# Shaping a minibinder for a Bradyrhizobium HEPN domain protein

A tyrosine stands out from one helix of our target, at the edge of a leucine-rich surface with arginines on its flanks. That surface belongs to a HEPN domain-containing protein from Bradyrhizobium, and facing it is an 86-residue minibinder.

Here is the target: MEATFGSGDLTDYARRRMALALYAKGQSFLGASILLQRHGGDEYVVLHLTSQGTEVIVKALLLLLDYKKFAKPIRRYGHDLEGVAAEALRVFGLHPMRPALAQEVRTLNVFYKGNLLRYNGLPDIFIDPKSIGRHRLLRRTTAVIRLANREIAKLGQP

And here is the starting binder: QKELTDETIDSLAALVEEDDDDDDDDELSPKELAIYDILYEASSNAVDSALEDGDVSPAAFNAMVAFFVYLLLGPKEAVEYLRRRR

This is the structural model for those sequences.
């Protein structure tokens, strides 16, 4: 079944625009994470931005698919990236994440949903961010931004 | 500015079948980069067009979902998603 993107009343229009803006914000979080990483920024902040961008993209897609069905559930997920990503995979008829990526997301999710990536604390001091975030999710996000930057360079623009 | 046409989806499928790796290195193969470029550009253009139009076409939505699928599952799964939805 395809998504219900009917143009109809003004409420559906506003909901679609908000969800599209949310997706674009998610892409911006991913872009910001890579830019920060390139400038040697705090790796916990890089992981937070990557997690937030991915979470926001997933939630935006669910809202675009069926706002009434998903508006309350996505609020209840909070920052549970693992949970909302798994829900989206089921909704779109896709298999679960492969074990290596699933393990990475579970590890990241412990810190992300507790806001530990954003706040200073004793766990931040003892946990090496490289043990969390050098796997497929961050690498693929980085590759997308490298590719976009390469395309901009081809156009000869600053 | 590329749209995801049936021809583009078929080209992606050919690239995916040539790229069989599940490697963990930090560098993408040229084929993986080509797949990234197509999916990223399509999803970005889909969002921009939908914001301008105030409505999301099925093709635009599928491009946006395919980018998400690529991030979590990889290029083979993203292409399979697009083939099932066209």
């Amino acid at each position: 079944m395809e998504a219900t993107f009917g143009s109809g009343d003004l409420t559906d229009y506003a909901r679609r625009r908000m969800a599209l803006a949310l997706y674009a914000k998610g892409q911006s979080f991913l872009g910001a994470s890579i830019l920060l990483q390139r400038h040697g920024g705090d790796e916990y902040v890089v992981l937070h931005l990557t997690s937030q961008g991915t979470e926001v993209i997933v939630k935006a897609l669910l809202l675009l698919l069926d706002y009434k069905k998903f508006a309350k559930p996505i609020r209840r997920y909070g920052h549970d990236l693992e949970g909302v990503a798994a829900e989206a995979l089921r909704v779109f008829g896709l298999h679960p994440m492969r074990p290596a990526l699933a393990q990475e997301v579970r590890t990241l999710n412990v810190f992300y949903k507790g806001n530990l990536l954003r706040y200073n604390g004793l766990p931040d001091i003892f946990i090496d961010p490289k043990s969390i975030g050098r796997h497929r999710l961050l690498r693929r996000t980085t590759a997308v931004i490298r590719l976009a930057n390469r395309e901009i360079a081809k156009l000869g623009q600053p | 500015q590329k749209e995801l046409t049936d021809e583009t989806i078929d080209s992606l499928a050919a690239l995916v079948e040539e790229d069989d790796d599940d490697d963990d290195d930090d560098e993408l193969s040229p084929k993986e980069l080509a797949i990234y470029d197509i999916l990223y550009e399509a999803s970005s253009n889909a969002v921009d067009s939908a914001l301008e139009d105030g409505d999301v076409s099925p093709a635009a939505f599928n491009a946006m979902v395919a980018f998400f699928v690529y991030l979590l599952l990889g290029p083979k799964e993203a292409v399979e998603y697009l083939r099932r939805r066209r």

All the structures and effects we discuss come from computation, and none from experiment. Each variant is built on the best design so far, which we call the template, and compared with it. Substitutions are always in the binder.

## 1. Glu77→Val

We begin on the binder's fourth helix, where Glu77 lies against the target's His95, hydrogen-bonds to it and forms a salt bridge with Arg98. We substitute valine. It seems, from the prediction, that this variant binds about as strongly as the template, so we leave it aside.

Valine only grazes the target's Leu94 and His95. Those polar contacts may have been worth little, as is common where water competes for them.

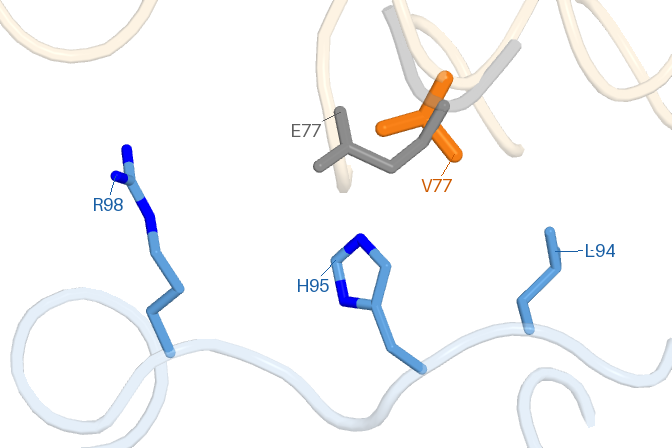
Glu77→Val beside the target's Leu94, His95 and Arg98, with the old side chain in gray, the new one in orange and target residues in blue. The close-ups each come from a single predicted structure, whose polar contacts are dashed; the text follows the consensus of the predictions, so the two can differ.

## 2. Leu72→Phe

On the third helix, Leu72 nestles against the target's Ala85, Leu89 and Met97. Given Leu72→Phe, predicted binding rises, and this becomes our template.

The ring keeps Ala85 and Met97, gives up Leu89, and reaches Thr54, Val58 and Leu137. Elsewhere, the binder's Phe61 loses the target's Leu61, and its Val69 loses the target's Leu94. The likely explanation is a mostly nonpolar pocket with more room than leucine can fill.

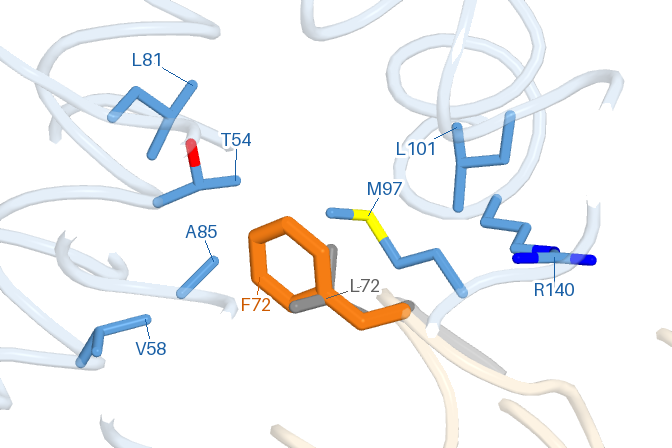
Leu72→Phe among the target's Thr54, Val58, Leu81, Ala85 and Met97.

## 3. Met64→Leu

The binder's Met64, on the same helix, touches the target's Leu20, Tyr23, Leu61 and Leu64, and its backbone hydrogen-bonds to Tyr23. If leucine is engineered in here, the target is expected to find an essentially unchanged partner. We keep methionine.

The shorter side chain retains only the Tyr23 contacts, while the binder's Leu28 picks up the target's Arg139. Perhaps holding the tyrosine matters more at this position than reaching the leucines.

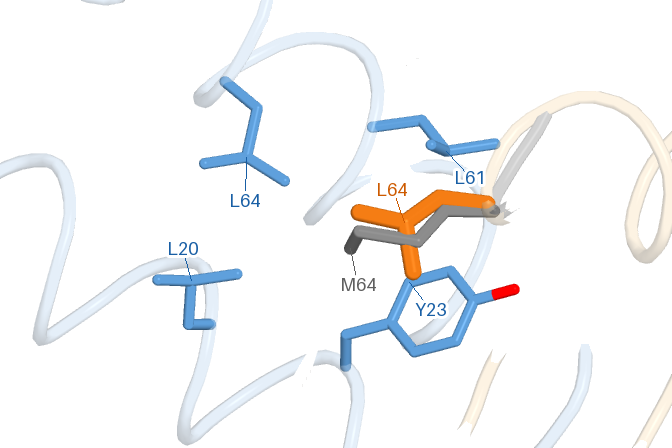
Met64→Leu with the target's Leu20, Tyr23, Leu61 and Leu64.

## 4. Val56→Asn and Phe68→Lys

The binder's Val56, in a loop, rests on the target's Leu20. Its Phe68, on the third helix, sits among the target's Val58, Leu61, Ala88 and Leu89. We evaluate asparagine at 56 together with lysine at 68, and the result is a far looser predicted binder. The template stands.

The model cannot place this variant with confidence, so we have no new contacts to read. Burying a charge among nonpolar residues is costly, which makes lysine a natural suspect, but asparagine also replaces a hydrophobic contact, and we cannot separate the two.

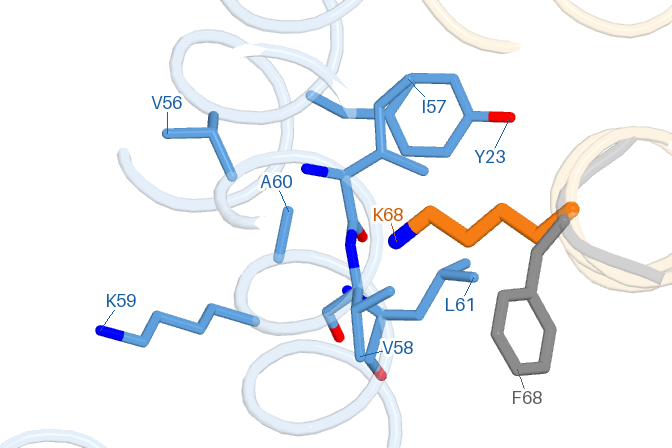
Phe68→Lys, with the variant laid onto the template's pose, near the target's Tyr23, Ile57, Val58 and Leu61.

## 5. Tyr70→Phe

Tyr70, also on the third helix, leans on the target's Arg140 and hydrogen-bonds to its backbone. Phenylalanine removes the hydroxyl. We note that this variant is computed to bind about as tightly as the template, and tyrosine stays.

Phe70 makes a hydrogen bond to Arg140 through its own backbone instead. The hydroxyl appears dispensable.

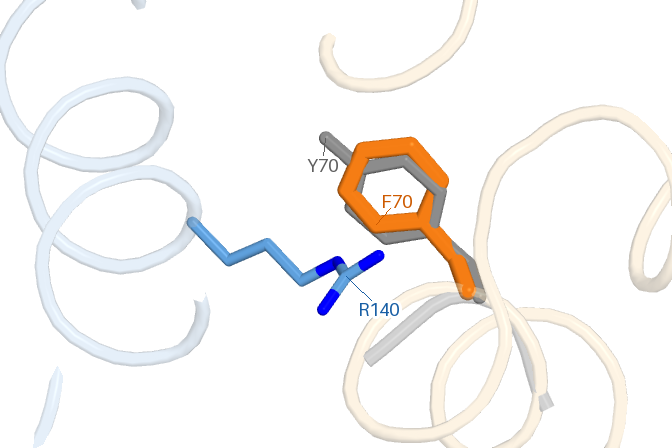
Tyr70→Phe next to the target's Arg140.

## 6. Asp25→Ala

Now to the binder's acidic loop, where Asp25 has no lasting contact with the target in the current template. In comparison, the binder carrying Asp25→Ala shows a predicted gain in affinity, and we carry it forward.

The backbone of Ala25 hydrogen-bonds to the target's Arg139, and the binder's Tyr36 comes to rest on Arg140. Since the methyl group makes no contact itself, the benefit is probably indirect: one less charge in a crowded run of aspartates may let the loop settle.

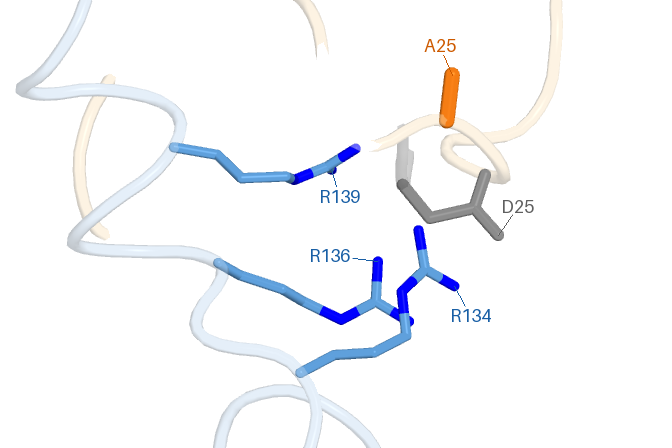
Asp25→Ala near the target's Arg134, Arg136 and Arg139.

## 7. Asp37→Glu

On the second helix, Asp37 touches the target's Leu147 and forms a salt bridge with Arg150. We lengthen it to glutamate. This variant seems to bind about as strongly as the template in the model, and is not kept.

Glutamate makes the same two contacts. Arginine is long and flexible, so it can presumably meet either acid.

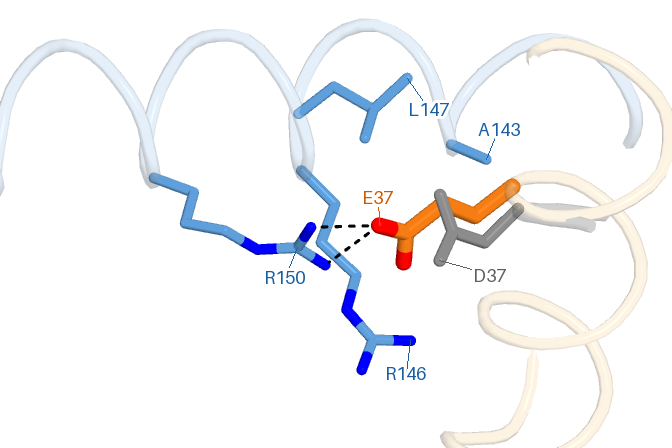
Asp37→Glu with the target's Ala143, Arg146, Leu147 and Arg150.

## 8. Val56→Leu

We return to the binder's Val56, which rests on the target's Leu20. With leucine there, predicted binding stays level, and the template is unchanged.

Leucine touches both Leu20 and Leu64 of the target, and the binder's Glu32 gains a salt bridge with Arg139. There is evidently room for a larger hydrophobic group, but the added contacts bring no clear return.

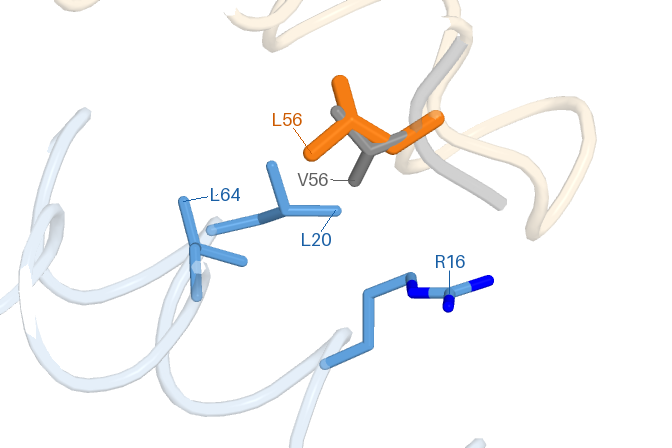
Val56→Leu beside the target's Arg16, Leu20 and Leu64.

## 9. Ala50→Ser

Ala50, on the second helix, also sits against the target's Leu20. If we put in serine, the target should find much the same partner, according to the prediction. Alanine stays.

Serine preserves that contact. The bridge from the binder's Glu32 to the target's Arg139 appears again, while the binder's Met64 loses the target's Leu61. Serine is probably small enough to fit without burying its hydroxyl deeply.

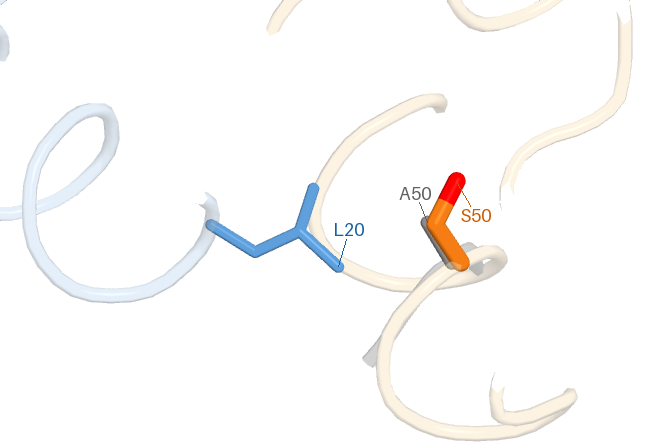
Ala50→Ser against the target's Leu20.

## 10. Asp26→Glu

Back in the acidic loop, Asp26 just brushes the target's Arg139. Here we evaluate glutamate, and the result is modelled to be about as tight a binder as the template. We do not adopt it.

Glutamate is just as loosely engaged, which fits a swap that preserves charge. The binder's Glu32 again bridges to Arg139; having accompanied three unrelated, neutral substitutions, that bridge seems to count for little.

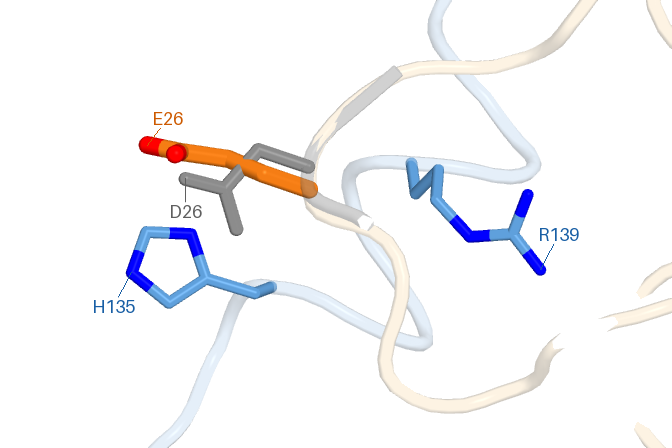
Asp26→Glu near the target's His135 and Arg139.

## 11. Leu33→Lys and Val56→Leu

Leu33, on the second helix, touches the target's Ala143, and Val56 touches its Leu20. We pair lysine at 33 with leucine at 56. This variant is predicted to bind more tightly than the template, and both substitutions go forward.

Lys33 has no stable target contact. Leu56 now lies against the target's Leu64, which the binder's Met64 releases. The contacts offer no clear explanation. Val56→Leu was neutral alone, pointing to the lysine or to the combination, but we have not seen Leu33→Lys by itself.

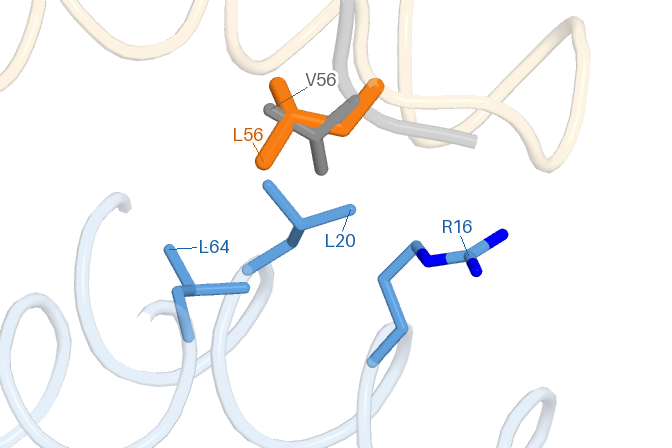
Val56→Leu, one of this variant's two substitutions, with the target's Arg16, Leu20 and Leu64.

## 12. Asp55→Asn

The neighboring loop residue, Asp55, only skims the target's Arg16. Compared with the template, the binder carrying asparagine shows no real change in predicted affinity, so aspartate remains.

Asparagine skims Arg16 too, suggesting that the charge is doing little here. The binder's Glu77 also loses its bridge to the target's Arg98, with no apparent cost, echoing our first variant.

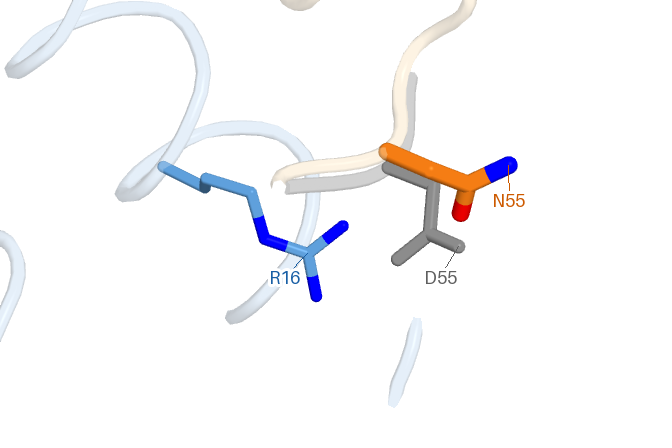
Asp55→Asn beside the target's Arg16.

## 13. Ser43→Glu

Ser43, on the second helix, is tucked against the target's Tyr23 and hydrogen-bonds to Gln27. We substitute glutamate. By the prediction, this variant seems to bind far less strongly than the template, and we discard it.

Locally things look attractive: glutamate hydrogen-bonds to both Tyr23 and Gln27, and the binder's Phe67 gains the target's Val144. But the binder's Tyr40 loses Gln27, and its Met64 loses both Leu20 and the backbone hydrogen bond to Tyr23. A larger, charged side chain probably crowds this spot and is costly to shield from water.

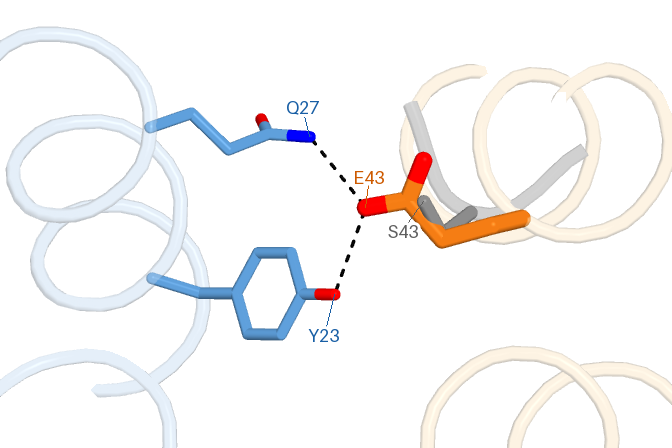
Ser43→Glu with the target's Tyr23 and Gln27.

## 14. Asp21→Glu and Glu27→Leu

In the acidic loop, Asp21 has no persistent target contact, and Glu27 only grazes the target's Arg139. Given glutamate at 21 and leucine at 27, predicted binding drops sharply. Neither is kept.

The new residues are no more engaged than the old, and the binder's Met64 even regains the target's Leu64, so the contacts do not explain the drop. The loop's shape or charge may be involved, but we cannot blame either substitution individually.

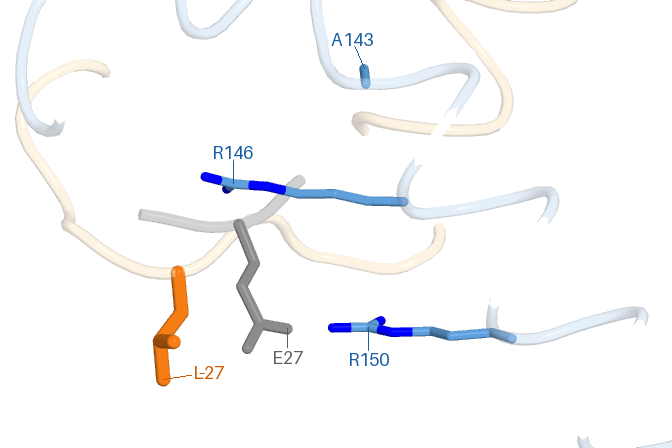
Glu27→Leu, one of this variant's two substitutions, near the target's Ala143, Arg146 and Arg150.

## 15. Asp37→Glu and Ala50→Ser

In the present template, Asp37 has no firm target contact, while Ala50 still touches the target's Leu20. If glutamate at 37 and serine at 50 go in together, the target is expected to find a similar partner. The template stays.

Glu37 forms a salt bridge with the target's Arg150, and Ser50 keeps Leu20. Each substitution was neutral alone, and this peripheral bridge apparently adds little.

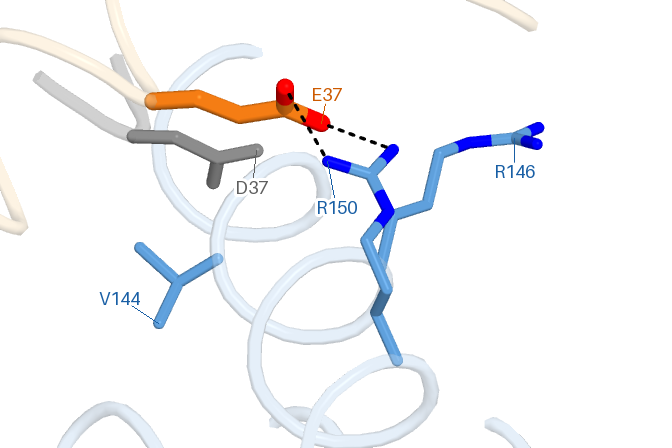
Asp37→Glu, one of this variant's two substitutions, with the target's Val144, Arg146 and Arg150.

## 16. Tyr70→Phe

We revisit Tyr70, which in this template simply lies against the target's Arg140. With phenylalanine, the result is computed to be about as tight a binder as the template, and we retain tyrosine.

The ring still meets Arg140, and the binder's Tyr36 gains a hydrogen bond to that arginine's backbone. Once more, the hydroxyl at 70 seems optional.

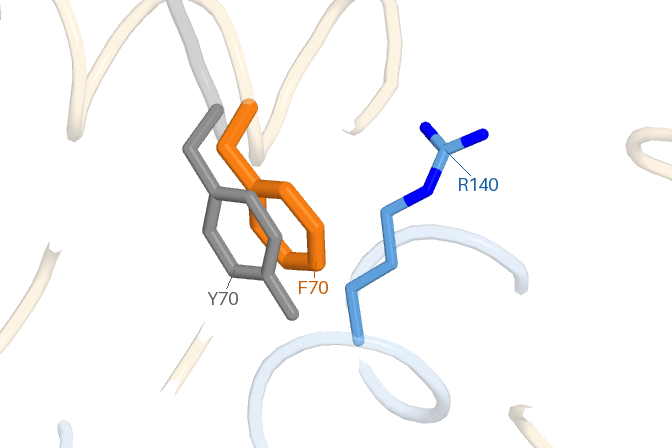
Tyr70→Phe against the target's Arg140.

## What this target wants from a binder

The best design overall is variant 11, carrying Asp25→Ala, Leu33→Lys, Val56→Leu and Leu72→Phe. It is predicted to bind far better than the starting binder, with a confidently modelled interface.

Its sequence is: QKELTDETIDSLAALVEEDDDDDDADELSPKEKAIYDILYEASSNAVDSALEDGDLSPAAFNAMVAFFVYLFLGPKEAVEYLRRRR

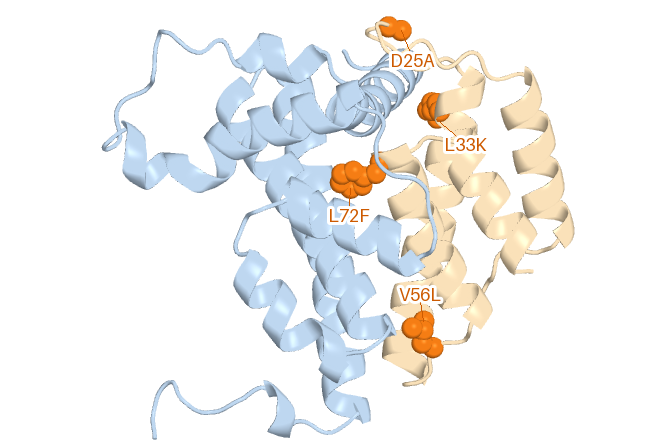
The whole final complex, with the target in pale blue, the binder in pale orange and the side chains that differ from the start as orange spheres.

The predictions favor a hydrophobic third helix at the heart of the interface. The binder's Phe61, Val65, Phe67, Phe68 and Leu73 cover the target's nonpolar surface, although none was varied alone. The clearest lesson is position 72, where phenylalanine outperforms leucine, reaching the target's Thr54, Val58 and Leu137.

Around the target's Tyr23 and Leu20, they favor a close fit: serine at binder position 43, alanine or serine at 50, and methionine or leucine at 64. Position 56 accepts valine or leucine, with leucine retained alongside Lys33. Against the target's Arg140, either tyrosine or phenylalanine serves at 70.

At the rim, the salt bridges from binder positions 32, 37 and 77 make little predicted difference. The acidic loop needs more care, since alanine at 25 helps while the paired change at 21 and 27 hurts badly. Along with that pair, the predictions argue against glutamate at 43 and against making the hydrophobic positions 56 and 68 polar together.